# Changing a minibinder against ribosome-binding factor A

The target is ribosome-binding factor A from an Anaerolineae bacterium.

Target sequence: MSTRRQLRVAELLQRELAQMVTFELRDPRLALVTITRARVSPDLRYANIYFTTLGDQTETAEAVEALTSATSFMRRELGKRTDLRYVPDLSFHLDEGLVESRRINELLDALVIDDDDDAALAEDDDQDSTVDEE

Starting binder sequence: SRKKTIKELEKATNILVKLIEKFKKAKDDKEELSIKMMETLTEVKGAFLQLGAPARGELVYNYAEEAINGEDDETLDLIAWHLESVVEKLNQ

Predicted complex (target, then binder):
Amino acid sequence: MSTRRQLRVAELLQRELAQMVTFELRDPRLALVTITRARVSPDLRYANIYFTTLGDQTETAEAVEALTSATSFMRRELGKRTDLRYVPDLSFHLDEGLVESRRINELLDALVIDDDDDAALAEDDDQDSTVDEE
Amino acid sequence: SRKKTIKELEKATNILVKLIEKFKKAKDDKEELSIKMMETLTEVKGAFLQLGAPARGELVYNYAEEAINGEDDETLDLIAWHLESVVEKLNQ
């Protein structure tokens, strides 16, 4: 299904975009985002770029907005760093496998919070992050 | 738990930031500092794994190792800034 060239371009995009997003863009909305994989169309003109996030649903929406806003910059940087004749159009997508893992972990944390005073089990986050004396 | 792991990441990050500052200023002893930094980065990678972010743990570890070996102070500063940003966001 995927050609060797599609796989090579996908690997290149994943590697370069992961470094840009994590270390170089320095956008606070992307602080919790990691690029995990890429899939490139057979004609090499389109790429689906997948990411995970340590953030919640609201922070994920902000991350998508930040990635979309930075697309022109990232494509320009890819053109400088690679020998691609055409830099694929980028679309960013949440990596659904890791989202399910995070959800399962949140459910497990809710079940064991009693040992650790993990707060707020509820959906999420820790209540002690709202108060701080340190 | 997630909360305990975030505290471990914060602790390791604070240690690493201090080690980076010493490494940038050191005229001698860079090898010993490099060893301590890599040990701390192993703790950072472990914390990211426990948070469900193994790809980030690997990315940070490898990028930092390259910067340490190349004595790339600018990249070390970027790594410190990134880890502090992650800790700040996770504690919100």

All structures and outcomes here come from computation, and none has been measured.

## 1. L59V

In which direction, if any, does L59V move binding to the target?

Prediction: Downward. In the starting design, L59 on binder helix 3 rests against the target's A18, T22 and F23. With valine there, no reliable binding pose emerges, perhaps because the shorter side chain cannot reach across this patch. The starting sequence remains the working design.

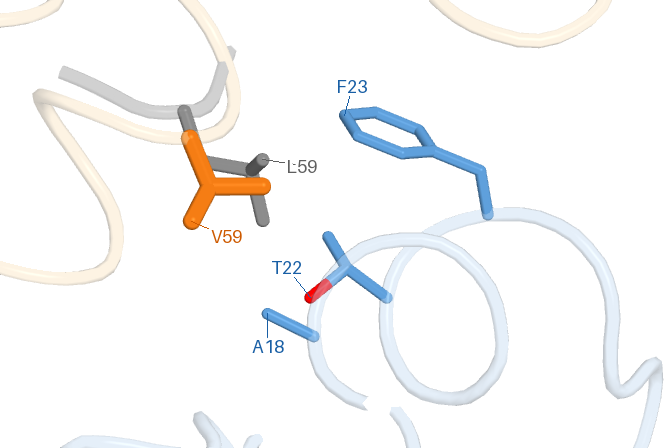
L59V beside target A18, T22 and F23, with the old side chain gray, the new one orange and target residues blue. Here and below, any dashes link polar atoms that lie close in one sampled model; the text follows the consensus of the predictions, so the two can differ.

## 2. E88K

How does E88K alter the interaction between binder and target?

Prediction: It is greatly enhanced, and E88K joins the working design. Neither side chain at this helix 4 position holds a steady target contact. The pose shifts: binder R2 and L90 lose their contacts with target L54, and R2 approaches the similarly charged target R102. These contacts do not explain the gain, though the charge reversal may act indirectly.

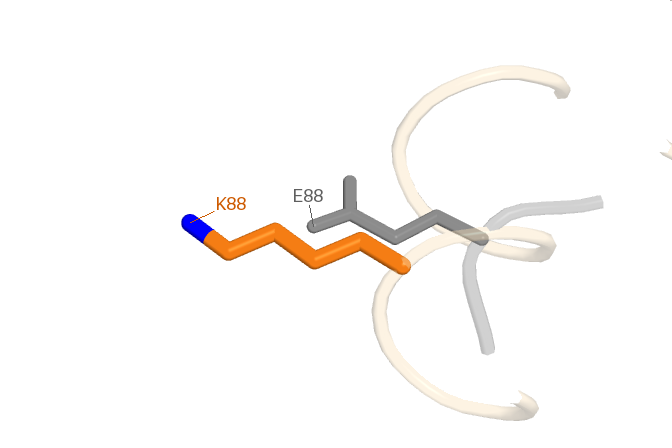
E88K, with no target residue near enough to draw.

## 3. F48K

If built, would the F48K variant bind better than the working design?

Prediction: Probably not; it would fall far short. F48 on binder helix 2 lies against target L54, and the lysine variant has no dependable pose. A charged side chain is probably a poor substitute for a nonpolar ring beside leucine. F48 stays.

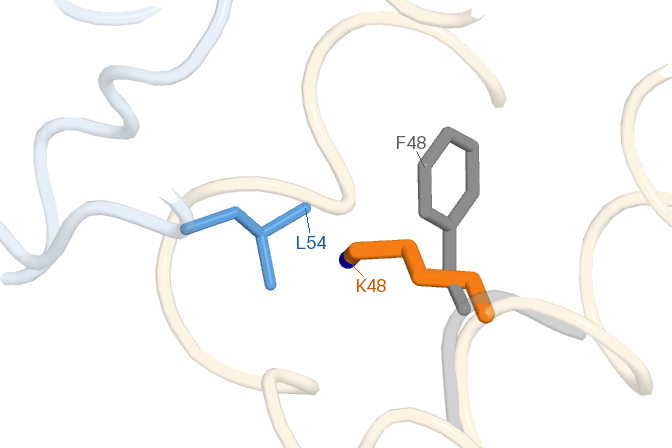
F48K laid onto the earlier pose, beside target L54.

## 4. L78Y

Does binding move up, down or neither with L78Y?

Prediction: Sharply down, so L78 stays. This helix 4 leucine only grazes target F23 and R26, whereas tyrosine presses against both and hydrogen-bonds to the F23 backbone. However, the pose shifts, and binder Y63 loses a hydrogen bond to target Q19. The larger ring may gain its local contacts at the expense of the overall fit.

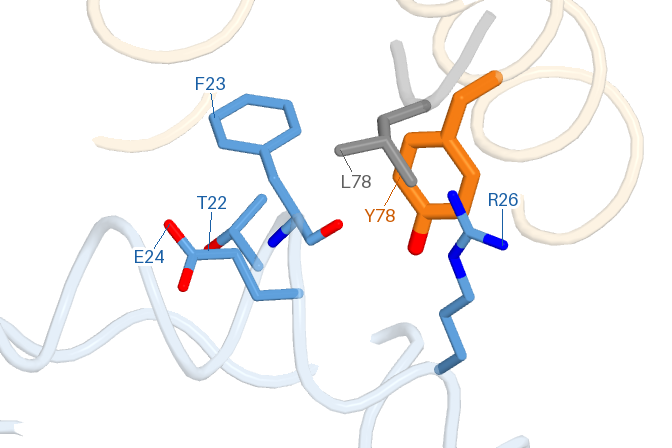
L78Y with target T22, F23, E24 and R26.

## 5. R56F

What does R56F do to the interaction?

Prediction: It is greatly diminished. R56 on binder helix 3 hydrogen-bonds to the target backbone at A31, L32 and V33, and also to T34, while lying against L32 and T34. Phenylalanine yields no convincing pose, plausibly because its ring cannot satisfy any of these polar partners. The change is dropped.

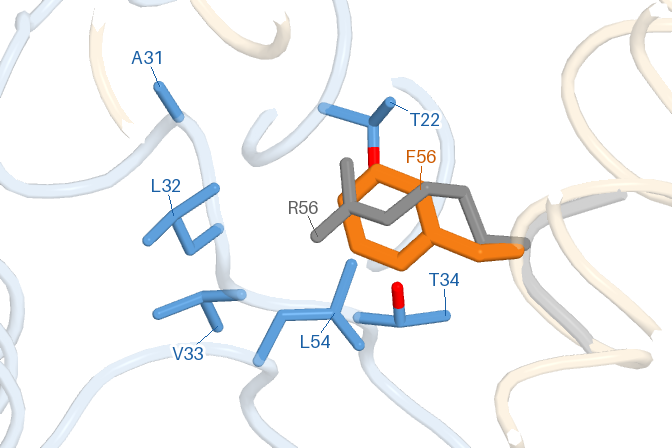
R56F laid onto the earlier pose, with target T22, A31, L32, V33, T34 and L54.

## 6. K11H

Would a design carrying K11H beat the working design at binding?

Prediction: Probably not; they would be about even. Neither lysine nor histidine at this helix 1 position keeps in contact with the target, which fits the neutral outcome. K11 is retained.

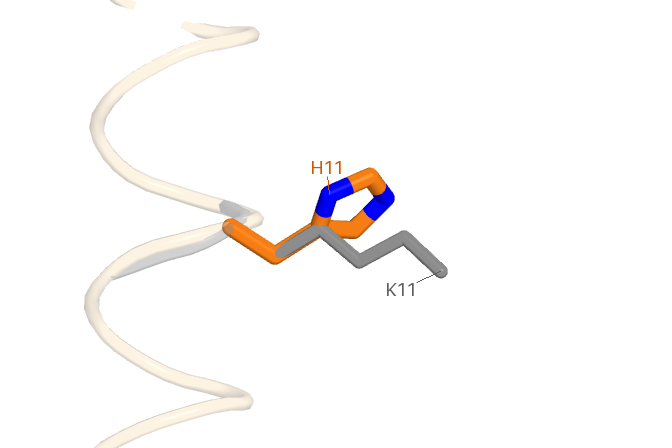
K11H, with the old binder laid onto the new pose and no target residue in drawing range.

## 7. L90W

Which way, if either, does L90W push binding?

Prediction: Steeply downward, so L90 stays. On binder helix 4, leucine touches target L32, while tryptophan meets target L54 instead. Binder Y63 also loses its hydrogen bond to target Q19, and binder I79 parts from target F23. The bulky ring seems to unsettle packing well beyond its own site.

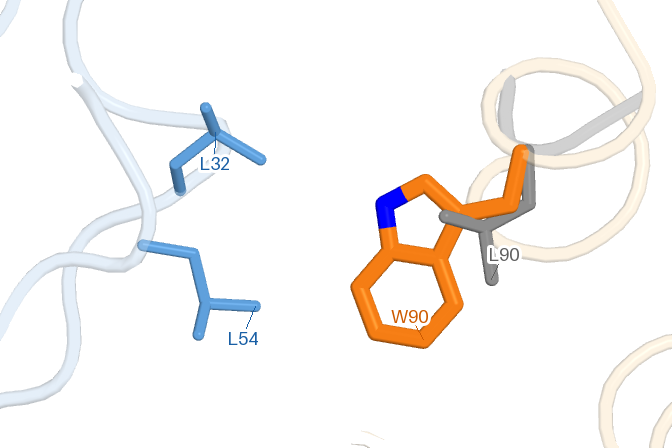
L90W near target L32 and L54, with the old binder laid onto the new pose.

## 8. L59F

How does the interaction respond to L59F?

Prediction: It is much diminished. Phenylalanine keeps leucine's contacts with target A18, T22 and F23 and adds Q19, but the binder shifts and its R56 no longer nestles against target T34. Since the smaller valine also loses ground, this patch appears to suit leucine's size and shape. L59 stays.

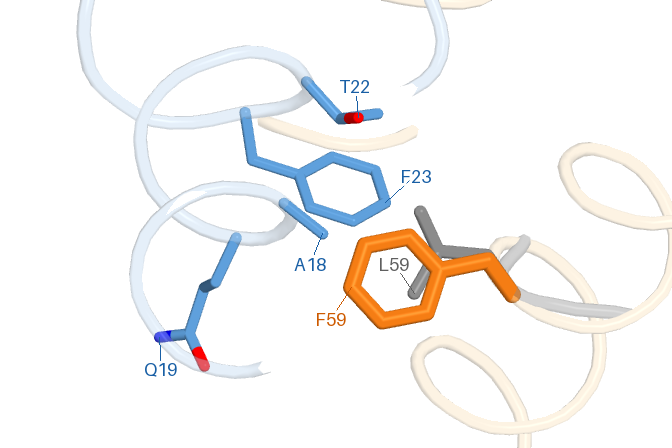
L59F with target A18, Q19, T22 and F23, the old binder laid onto the new pose.

## 9. T75A

Would the T75A variant outdo the working design at binding?

Prediction: Most likely, yes, and T75A is carried forward with E88K. This helix 4 position has no lasting target contact before or after. Nearby binder L78 now settles against target F23, so the smaller residue may help indirectly. Binder Y63 loses its hydrogen bond to target Q19, suggesting that this bond is dispensable.

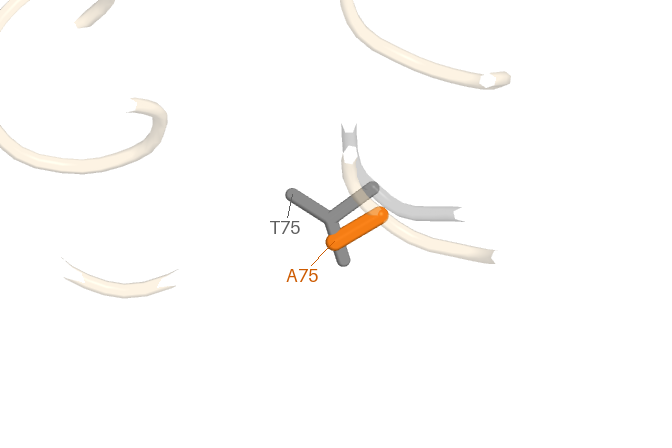
T75A, with no target residue close enough to show.

## 10. D29E

Does D29E move binding in either direction?

Prediction: There is no appreciable movement. The change lengthens an acidic side chain in a binder loop while keeping its charge, and neither version steadily engages the target. The working design keeps D29.

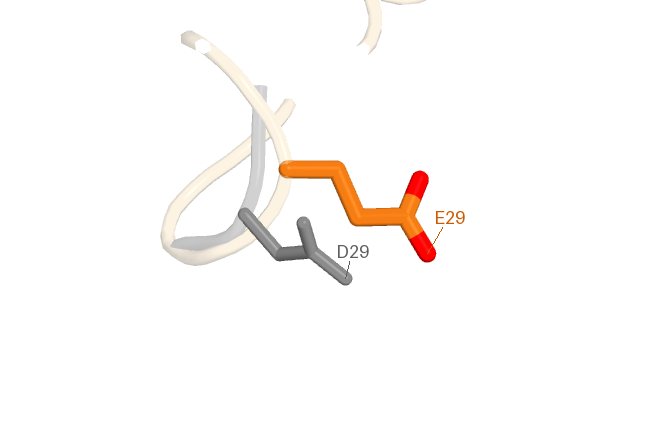
D29E, with no target residue within drawing distance.

## 11. L51R

What effect does L51R have on the interaction?

Prediction: It is diminished. L51 on binder helix 2 only brushes target L54, and arginine makes fuller contact with it. Placing a charge beside that nonpolar side chain may cost more than the added packing returns. L51 stays.

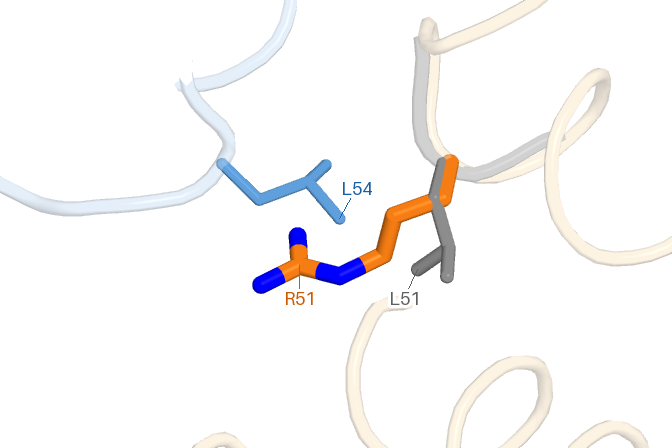
L51R beside target L54, with the old binder laid onto the new pose.

## 12. K89V

If made, would the K89V variant bind more tightly than the working design?

Prediction: Probably not; it would fall short, so K89 stays. Both residues touch target L32 from binder helix 4, so the contacts leave the loss unexplained. One possibility is that valine, which branches close to the backbone, suits the helix less well.

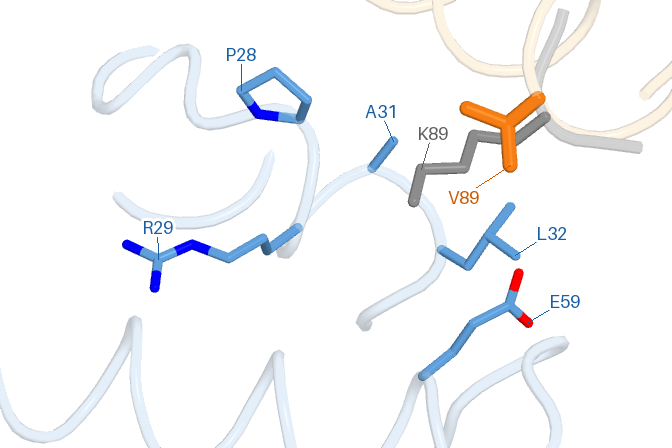
K89V with target P28, R29, A31, L32 and E59.

## 13. Y63Q

In which direction, if any, does Y63Q take binding?

Prediction: Far downward. Y63 on binder helix 3 lies against target Q19 and F23. Glutamine hydrogen-bonds to Q19 and still touches F23, but binder L78 loses its packing against F23. The new bond apparently cannot replace a broad aromatic surface, and the change is set aside.

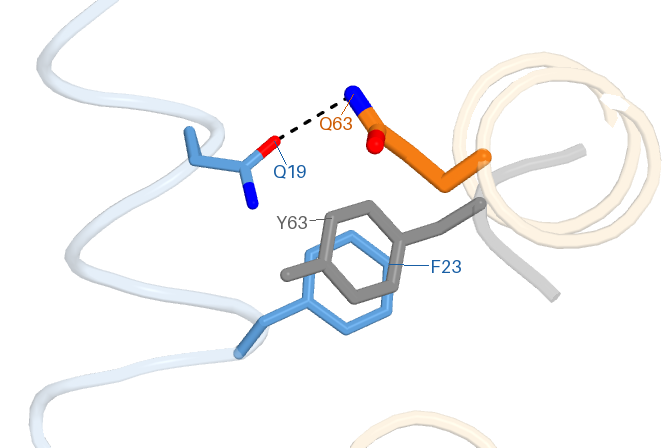
Y63Q beside target Q19 and F23.

## 14. L51G

How does L51G affect the interaction?

Prediction: It is greatly diminished, so L51 stays. Both residues make only glancing contact with target L54, yet the pose shifts. Direct contacts explain little here. Glycine removes the side chain and makes the backbone more flexible, which may loosen binder helix 2.

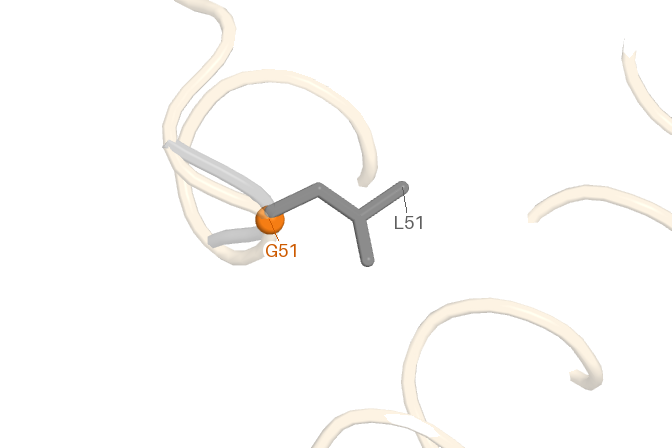
L51G, with the old binder laid onto the new pose and no target residue near enough to draw.

## 15. Y63F

Would Y63F give a stronger binder than the working design?

Prediction: Probably not; it would be weaker. Phenylalanine preserves the ring's contacts with target Q19 and F23, but binder I79 loses touch with F23. The setback is smaller than with glutamine, suggesting that the ring does much of the work and the hydroxyl also contributes. Y63 is retained.

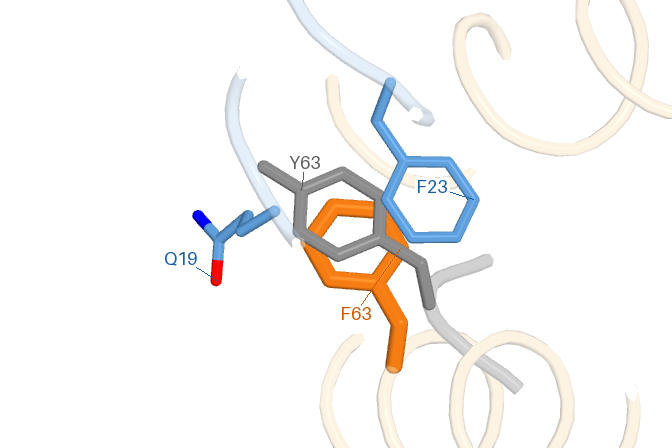
Y63F beside target Q19 and F23.

## 16. Y63K

Does binding rise, fall or hold level with Y63K?

Prediction: It falls sharply, and Y63 stays. Replacing the ring that covers target Q19 and F23 with a flexible, charged chain leaves no reliable pose. Together with the glutamine and phenylalanine designs, this points to a preference for an aromatic side chain.

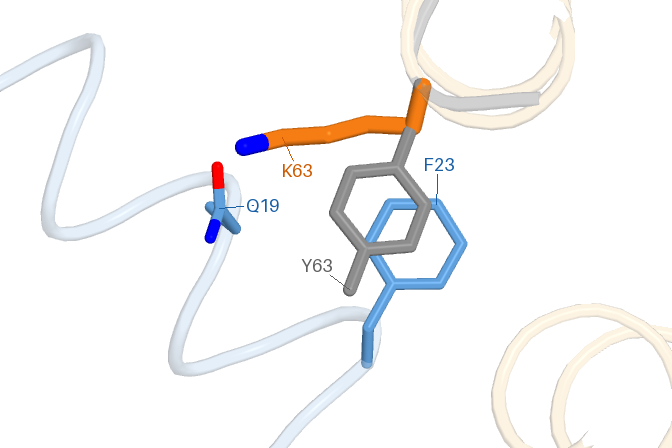
Y63K laid onto the earlier pose, with target Q19 and F23.

## 17. R56Q

How does R56Q alter the interaction?

Prediction: It is enhanced, and R56Q is kept. Glutamine gives up arginine's hydrogen bonds to the target backbone at A31 and L32, along with its packing against L32. It still touches and hydrogen-bonds to target T34, while binder H82 gains contact with target A31. Set beside R56F, this suggests that a polar partner for T34 matters more than arginine's charge or reach.

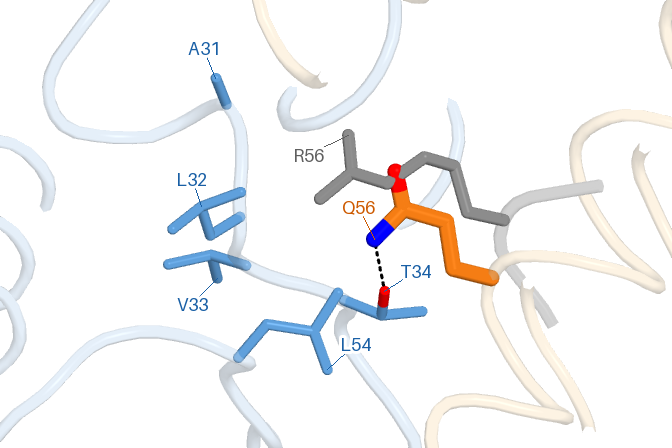
R56Q with target A31, L32, V33, T34 and L54.

## What the target asks of a binder

The best design overall carries R56Q/T75A/E88K. It is predicted to bind far better than the starting design, with a confidently modelled interface.

Final sequence: SRKKTIKELEKATNILVKLIEKFKKAKDDKEELSIKMMETLTEVKGAFLQLGAPAQGELVYNYAEEAINGEDDEALDLIAWHLESVVKKLNQ

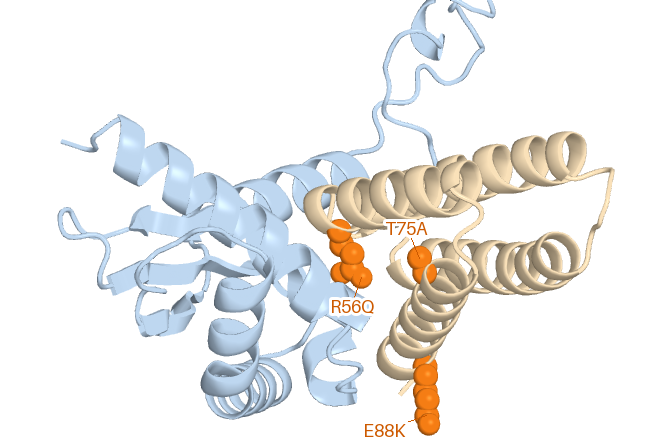
The final complex, with the target pale blue, the binder pale orange and the R56Q/T75A/E88K side chains as orange spheres.

The predictions favor close nonpolar packing around target F23, supplied by binder L59, V60, Y63, L78, I79 and H82. Among the residues tried, leucine fits best at 59 and 78, and tyrosine at 63. Binder H82 also hydrogen-bonds to the backbone of target T22, while binder L78 and W81 lie against target R26.

Beside target T34, the predictions favor a hydrogen-bonding side chain at binder position 56, with glutamine ahead of arginine. The binder's nonpolar F48, L51 and A53 meet target L54, and its V86, K89 and L90 cover target A31 and L32. Away from direct contact, lysine at binder position 88 and alanine at 75 are preferred, for reasons that remain uncertain.

On the binder, the predictions argue against larger aromatic residues at 59, 78 and 90, phenylalanine at 56, positive charge at 48, 51 or 63, and loss of the ring at 63. They also disfavor valine at 59 or 89 and glycine at 51. An added contact is worth judging by what happens to the rest of the interface.